Engineer: The target is a baseplate protein from Pseudomonadota: MILKLTIDDQTYDIDVPAQMMQEARAFYAKMDSDMDRGWQMSRYWVEKPDQYQRCQIVADRILGAMHTENRNMVALMSGYILSRVEHVQEIVVDTSGDITLTEIVA

The starting design is a nanobody: QLQLVESGGGLVQAGGSLRLSCTASGFTLIMGWFRQGPGKEREFVASIYTIGGDTNYADSVKGRFTISRDNAKNTLYLQMNSLKSEDTAVYYCAATFRFDDGDVSDPNAYDYWGKGTRVTVSS

The two are predicted to dock like this:
């Protein structure tokens, strides 16, 4: 499956193998369990992020992994978003320092 | 609490081979091997993602060591070939569930550690 990201007016297509998404189901559940305990989203403490907010959190992790050229983490994190949001069209990733500005276009 | 148990350490002559094992009591995201020689800091040896299978190696072991995993047994392996005296150390298994972009070669990236298994390489 493909996740489309836009970062600083550049578009990236992330190919996520279906087998990786199947193998990662337990890991995605662990990620949700961690976020269930609350998350600091830039300047906001969010007690229990909703699905949109969790995708914003994960999109920031994708950005970080791309910066460090961690291809496995990029694909794995993209698979989270694809597994939770049906028919996601695009993620417009914030680079200004406030992840709550990241836009999930579904 | 995740438990990690290493085995396979021992005495081996230089140029020889040894296979280390580490059994995890449950699922992990990243597993790695670290080692600590006498009077030295703990240093990175190799890591593997349990999903996707990507590996990383310290330059000092590339081409000689191979990290692998048996997902059915939750067991991590380190095949060590062409062993040298400088490979003498206590080898530690490490694991984490972190989904951040941390450095897999940094010991602080790992939340769970085994007790270690000793490898001695003699001339």
């Amino acid at each position: 499956m493909i996740l489309k990201l836009t970062i600083d007016d550049q578009t990236y297509d992330i190919d996520v193998p279906a087998q990786m998404m199947q193998e990662a189901r337990a890991f995605y559940a662990k990620m949700d369990s961690d976020m269930d305990r609350g998350w600091q989203m830039s300047r906001y403490w969010v007690e229990k992020p909703d699905q949109y907010q969790r995708c914003q959190i994960v999109a920031d992790r994708i950005l970080g992994a791309m910066h460090t050229e961690n291809r496995n983490m990029v694909a794995l994190m993209s698979g989270y978003i694809l597994s939770r949001v049906e028919h996601v069209q695009e993620i417009v990733v914030d680079t200004s320092g406030d992840i709550t500005l990241t836009e999930i276009v579904a | 609490q995740l438990q990690l148990v290493e085995s396979g350490g021992g005495l081996v002559q230089a140029g020889g081979s040894l296979r280390l094992s580490c059994t995890a009591s449950g699922f992990t995201l990243i597993m790695g091997w670290f080692r600590q020689g006498p009077g030295k800091e703990r240093e990175f040896v190799a890591s593997i993602y349990t999903i996707g299978g990507d590996t990383n190696y310290a330059d000092s072991v590339k081409g000689r060591f191979t990290i692998s995993r048996d997902n059915a047994k939750n067991t991590l392996y380190l095949q060590m070939n062409s062993l040298k005296s400088e490979d003498t150390a206590v080898y530690y298994c490490a694991a984490t569930f972190r989904f951040d972009d941390g450095d897999v070669s940094d010991p602080n990236a790992y939340d769970y550690w085994g007790k270690g298994t000793r490898v001695t390489v003699s001339s």

How does it sit?

Analyst: Every structure and outcome here comes from computation, with nothing measured. Residues are numbered sequentially, without an antibody scheme. The site is mostly helical. Binder Tyr49, Ile51 and Asp54 gather around target Asn72, while binder Phe27, Leu29 and Phe99 meet the target's own Phe27. Binder Phe97 and Asp101 touch target Lys30 and Gly64, respectively.

Engineer: Binder Tyr49 hydrogen-bonds to target Asn70 and rests against Asn72 and Met73. Is predicted binding preserved with Y49S?

Analyst: No, it's greatly reduced, and no reliable placement emerges. Serine keeps a hydroxyl, but probably cannot match the ring's reach or packing surface. The starting design stays.

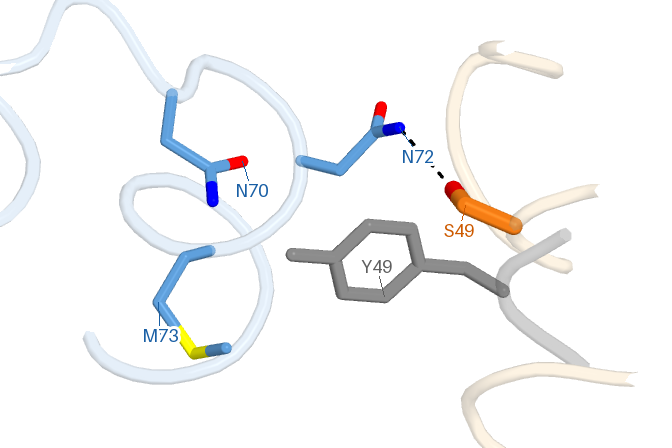
Y49S beside target Asn70, Asn72 and Met73, with the old side chain gray, the new one orange and target residues blue. Dashes in these pictures mark polar contacts in a single prediction; some don't hold up in repeat predictions, and the text doesn't count them.

Engineer: Binder Phe99 touches target Phe27, Met31, Trp39, Arg61 and Met77. Does F99Y sort as stronger, weaker or unchanged in predicted binding?

Analyst: Much stronger, making this the best design so far. Tyr99 lies against target Phe27, Met31, Met73 and Met77 and hydrogen-bonds to Asp34. Tyrosine likely suits a greasy pocket with a polar partner for its hydroxyl. Elsewhere, binder Gly53 and Asp54 gain backbone hydrogen bonds to target Asn72, and binder Asp101 forms a salt bridge with target Arg61.

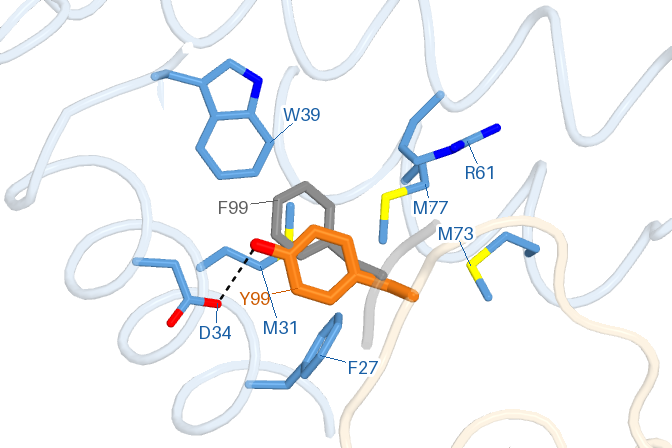
F99Y among target Phe27, Met31, Asp34, Met73 and Met77.

Engineer: With Tyr99 carried forward, take binder Leu29, which touches target Phe27. True or false: L29Y changes predicted binding very little.

Analyst: False; it deteriorates sharply. Tyr29 keeps that contact, reaches target Met73 and Leu76, and hydrogen-bonds to Asn72, while binder Asp101 bonds to target Asn70. But binder Gly53 and Asp54 lose their backbone bonds to Asn72, and Tyr49 leaves target Met73. The larger ring seems to gain contacts at its neighbours' expense.

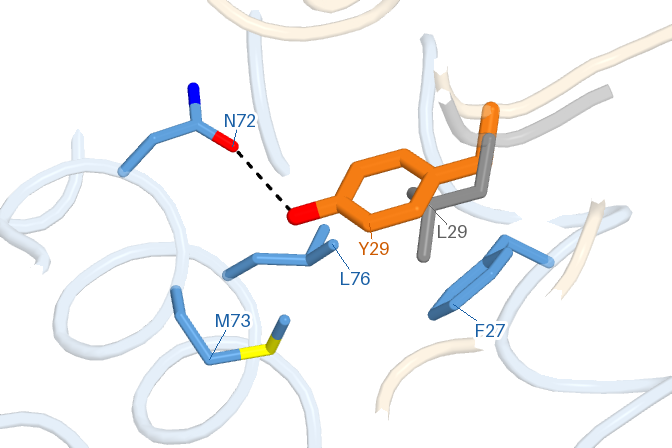
L29Y with target Phe27, Asn72, Met73 and Leu76.

Engineer: Binder Gly53 bonds through its backbone to target Asn72. Does modelled binding hold up with G53T?

Analyst: No, it's reduced. Thr53 only grazes Asn72, and binder Asp54 loses its backbone bond there, although binder Asp101 gains a hydrogen bond to target Thr68. Glycine may allow a loop shape that branched threonine resists.

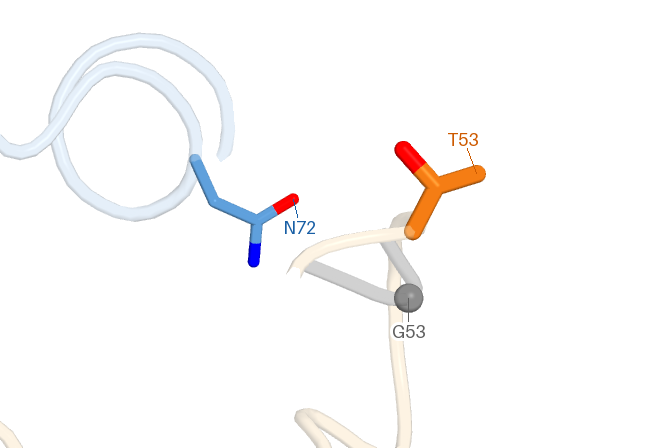
G53T next to target Asn72.

Engineer: Binder Phe27 touches target Phe27, and binder Tyr49 meets target Asn70, Asn72 and Met73. Is F27K with Y49N predicted to be stronger, weaker or no different?

Analyst: Far weaker, with no dependable binding arrangement. Losing Tyr49 is a plausible cause, given Y49S, but this design alone cannot separate the replacements.

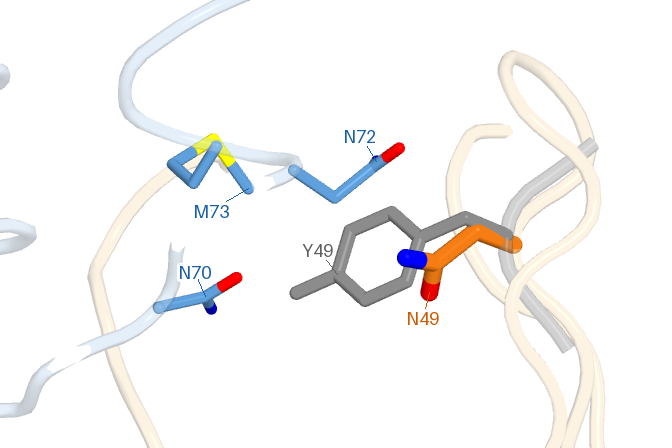
Y49N with target Asn70, Asn72 and Met73.

Engineer: Binder Asp101 has that salt bridge to target Arg61. True or false: D101Y leaves computed binding about the same.

Analyst: False; it falls steeply, and the nanobody's position becomes uncertain. Removing the charge beside an arginine could be responsible, as could the added bulk.

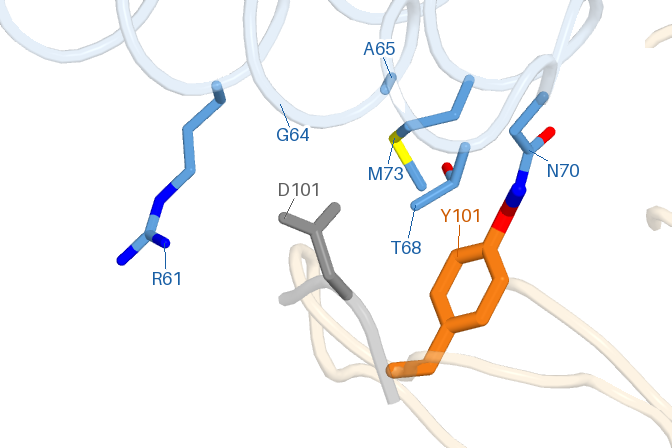
D101Y near target Arg61, Gly64, Thr68 and Met73.

Engineer: Binder Asp54 leans on target Asn72 and bonds to it through the backbone. Is predicted binding preserved with D54N?

Analyst: No, it's reduced. Asn54 makes the same contacts, so they don't explain the drop. The negative charge may matter in some less direct way.

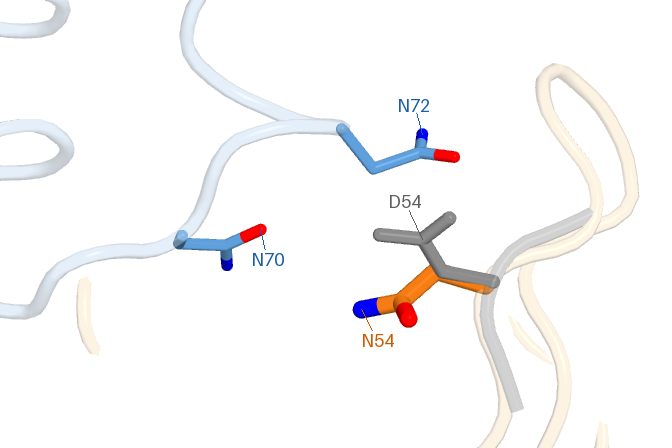
D54N beside target Asn70 and Asn72.

Engineer: Binder Leu29 contacts target Phe27, and binder Asp54 contacts target Asn72. Where do the predictions put L29I with D54R: stronger, weaker or unchanged?

Analyst: Much weaker, without a trustworthy placement. Isoleucine branches closer to the backbone, and arginine reverses a charge while adding length. Either could disturb the fit.

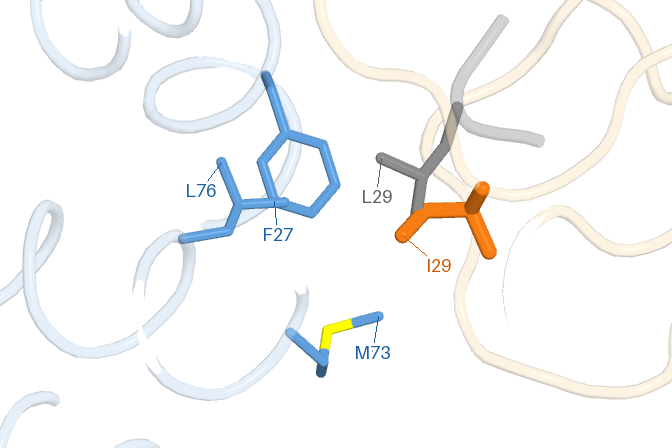
L29I with target Phe27, Met73 and Leu76.

Engineer: Binder Phe27 still sits against target Phe27. True or false: F27K alone makes little difference to predicted binding.

Analyst: False; it improves, giving the best design so far. Lys27 has no lasting target contact, while binder Asp54 gains a hydrogen bond to the backbone of target Asn72. The aromatic contact appears dispensable, and lysine may sit comfortably in solvent. This also points to Y49N as the trouble in the earlier pair.

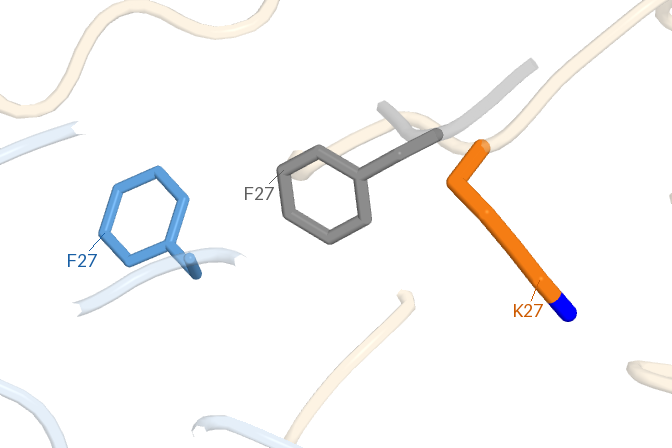
F27K on the binder, with the target's Phe27.

Engineer: The binder now carries Lys27 and Tyr99. That tyrosine touches target Phe27, Met31, Met73 and Met77, hydrogen-bonds to Asp34, and makes a backbone bond to Arg61. Is modelled binding maintained with Y99I?

Analyst: No, it's greatly reduced. Ile99 touches target Phe27, Arg61, Met73 and Met77, but loses Met31 and the hydrogen bonds. Binder Asp54 also loses its new bond. Isoleucine is probably too short to fill the pocket, and offers Asp34 no partner.

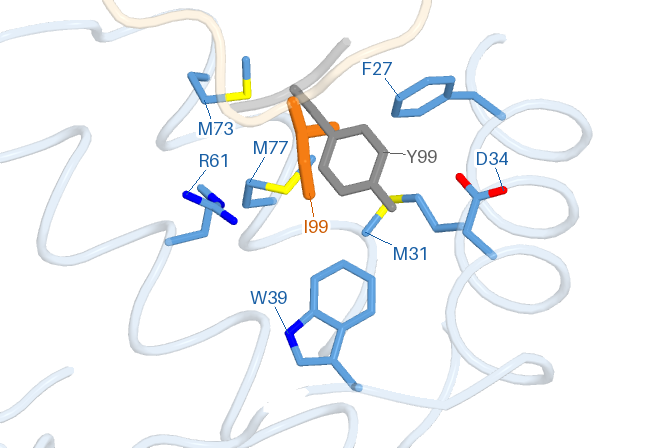
Y99I among target Phe27, Asp34, Arg61, Met73 and Met77.

Engineer: From the same Tyr99 contacts, sort Y99L: a stronger predicted binder, a weaker one, or no change?

Analyst: Weaker, though less severely than with isoleucine. Leu99 meets target Met31, Trp39 and Arg61, with no bond to Asp34. Binder Lys27 and Phe97 pick up target Ala26 and Phe27, respectively, while binder Ile51 leaves target Leu76. Leucine's shape may fit more easily than isoleucine's, but it still lacks the ring and hydroxyl.

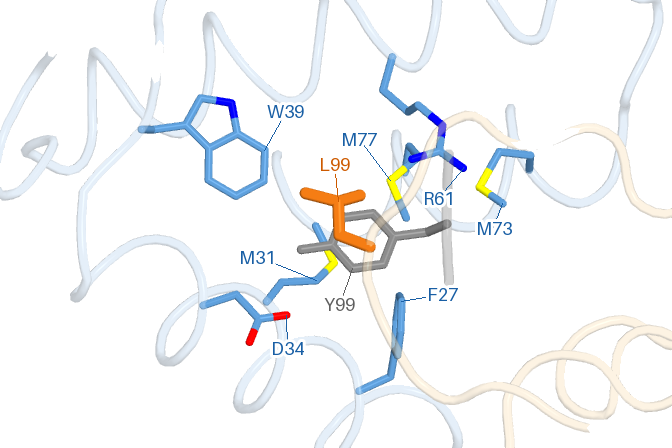
Y99L among target Met31, Asp34, Trp39 and Arg61.

Engineer: Again starting from Tyr99 and its bond to target Asp34, true or false: Y99R hardly alters expected binding.

Analyst: False; it deteriorates badly, and no convincing complex emerges. Arginine could in principle pair with Asp34, but burying its charge among methionines and near target Arg61 is probably costly.

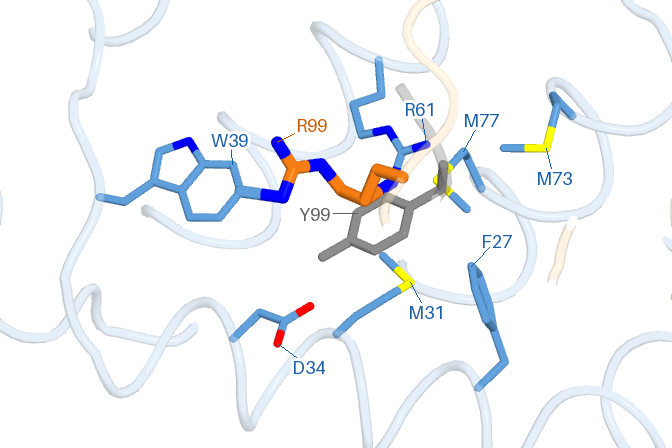
Y99R with target Met31, Asp34, Arg61 and Met77.

Engineer: Binder Leu29 rests on target Phe27, while binder Gly52 just brushes target Met20 and Asn72. Is predicted binding preserved with L29Y plus G52D?

Analyst: No, it's far lower, and the geometry is too uncertain to read contacts. L29Y was already damaging alone and may suffice to explain this, so the effect of G52D remains unknown.

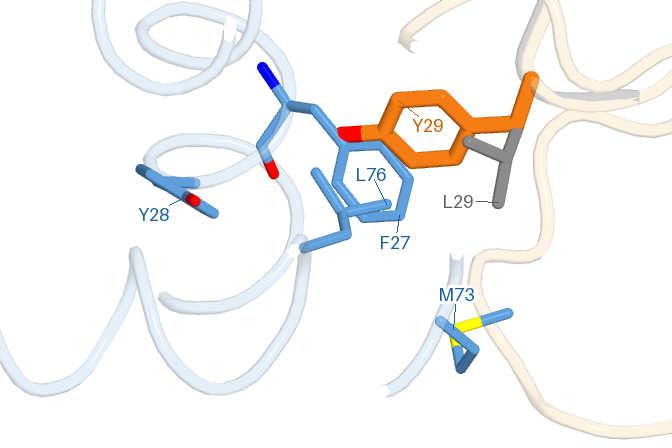
L29Y laid onto the earlier design's pose, with target Phe27, Tyr28, Met73 and Leu76.

Engineer: Binder Tyr49 still bonds to target Asn70 and lies against Asn72 and Met73. Does Y49K come out stronger, weaker or unchanged?

Analyst: Much weaker in predicted binding, with no settled placement. Lysine has length and can donate hydrogen bonds, yet fares poorly, as serine did. That suggests this spot needs tyrosine's flat, rigid ring.

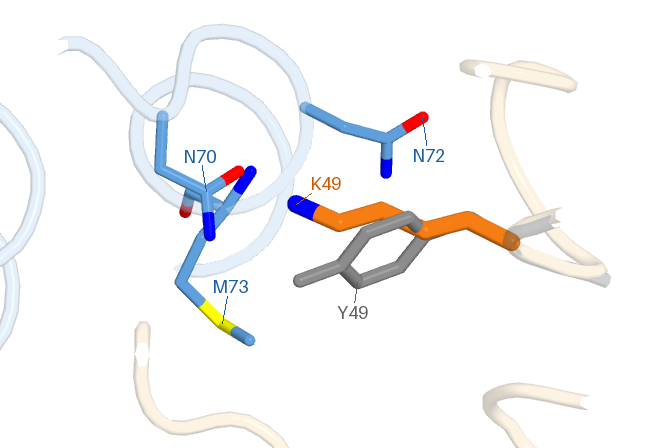
Y49K laid onto the earlier design's pose, with target Asn70, Asn72 and Met73.

Engineer: Binder Ile30 has no consistent target contact, and binder Phe97 touches target Lys30. True or false: I30L with F97D changes computed binding very little.

Analyst: False; it improves, and both replacements join the best design so far. Leu30 likewise makes no regular contact, and Asp97 stays against target Lys30. Binder Tyr49 adds packing with target Asn70, while binder Tyr99 gains target Trp39 and loses its backbone bond to Arg61. An acid plausibly suits the nearby lysine, but no salt bridge appears, and neither replacement can be credited alone.

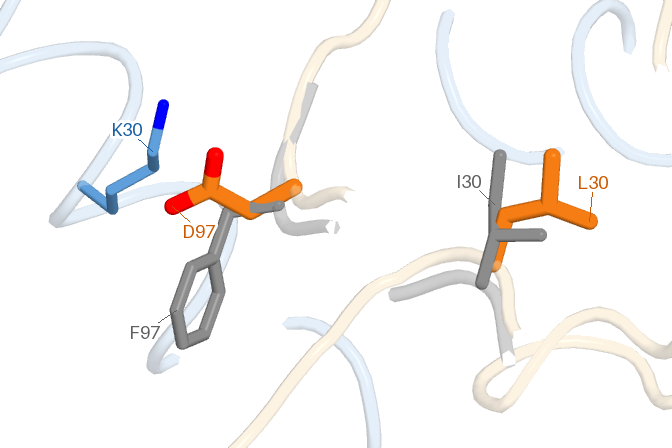
F97D and I30L with target Lys30.

Engineer: In that design, binder Arg98 makes no stable target contact, while Tyr99 fills its pocket and bonds to target Asp34. Is predicted binding retained with R98G plus Y99P?

Analyst: No, it's sharply reduced. Gly98 skims target Phe27 and Lys30. Pro99 touches target Phe27, Arg61 and Met77, with a backbone bond to Arg61, but loses Met31, Asp34, Trp39 and Met73. Removing tyrosine is a likely cause, though both replacements could also reshape the loop.

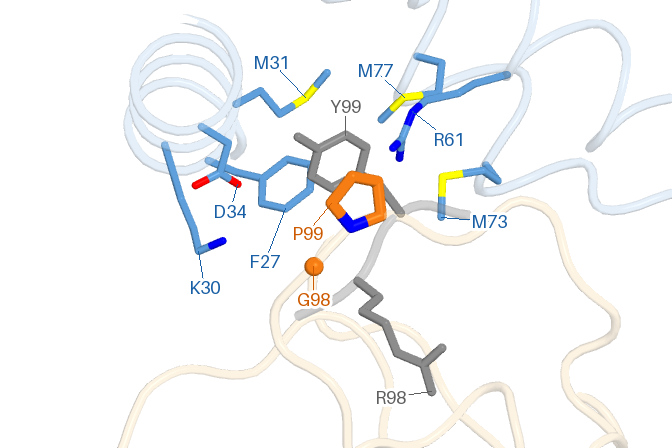
Y99P and R98G with target Phe27, Lys30, Asp34, Arg61 and Met77.

Engineer: Binder Tyr49 engages target Asn70, Asn72 and Met73, and binder Asp101 now touches target Gly64. Which bin fits the prediction for Y49E with D101Y: stronger, weaker or no change?

Analyst: Weaker, by a wide margin. Glu49 hydrogen-bonds to target Asn72 but leaves Asn70 and Met73. Binder Tyr101 and Leu29 meet that methionine instead, Leu29 loses target Leu76, and binder Gly53 and Asp54 lose their backbone bonds to Asn72. The network there seems disrupted, and since both positions were sensitive alone, either replacement may contribute.

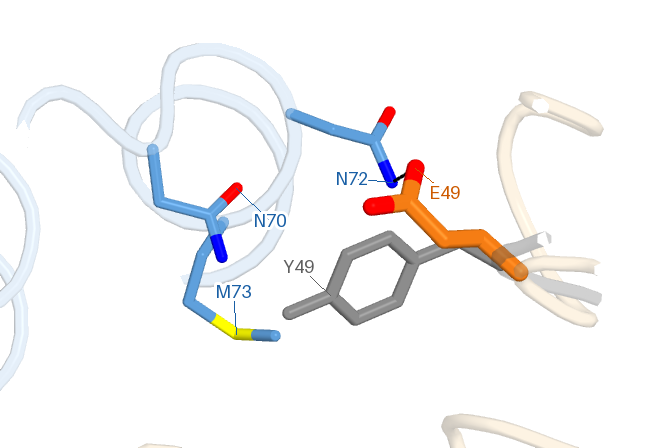
Y49E beside target Asn70, Asn72 and Met73.

Engineer: Which design is best overall?

Analyst: The one carrying F27K, I30L, F97D and F99Y, which ranks far above the start and has a confidently predicted interface: QLQLVESGGGLVQAGGSLRLSCTASGKTLLMGWFRQGPGKEREFVASIYTIGGDTNYADSVKGRFTISRDNAKNTLYLQMNSLKSEDTAVYYCAATDRYDDGDVSDPNAYDYWGKGTRVTVSS

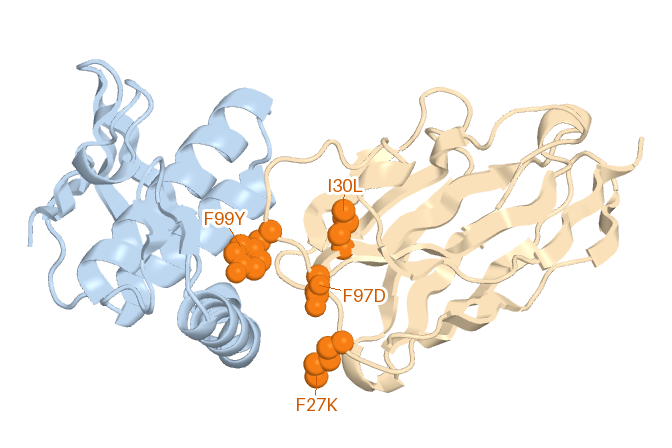
The whole final complex, with the target pale blue, the binder pale orange and side chains that differ from the start as orange spheres.

Engineer: What does this target want from a binder?

Analyst: The predictions favor tyrosines at binder positions 49 and 99, each combining ring packing with a hydrogen bond. Tyr49 covers target Asn72 and Met73 and bonds to Asn70. Tyr99 sits among the target's methionines and aromatic rings and bonds to Asp34.

They also favor keeping binder Gly53 and Asp54, which join Ile51 in making backbone bonds to target Asn72, and a modest hydrophobic side chain, leucine, at binder position 29 against target Phe27 and Leu76. Aromatics aren't needed everywhere on the binder: lysine is preferred at 27, aspartate at 101, and aspartate at 97 when paired with Leu30.

They argue against trading either anchoring tyrosine for something smaller or charged, and against extra bulk at binder positions 29, 53 or 101. New contacts appear to be a poor bargain when they cost the hydrogen bonds around target Asn72.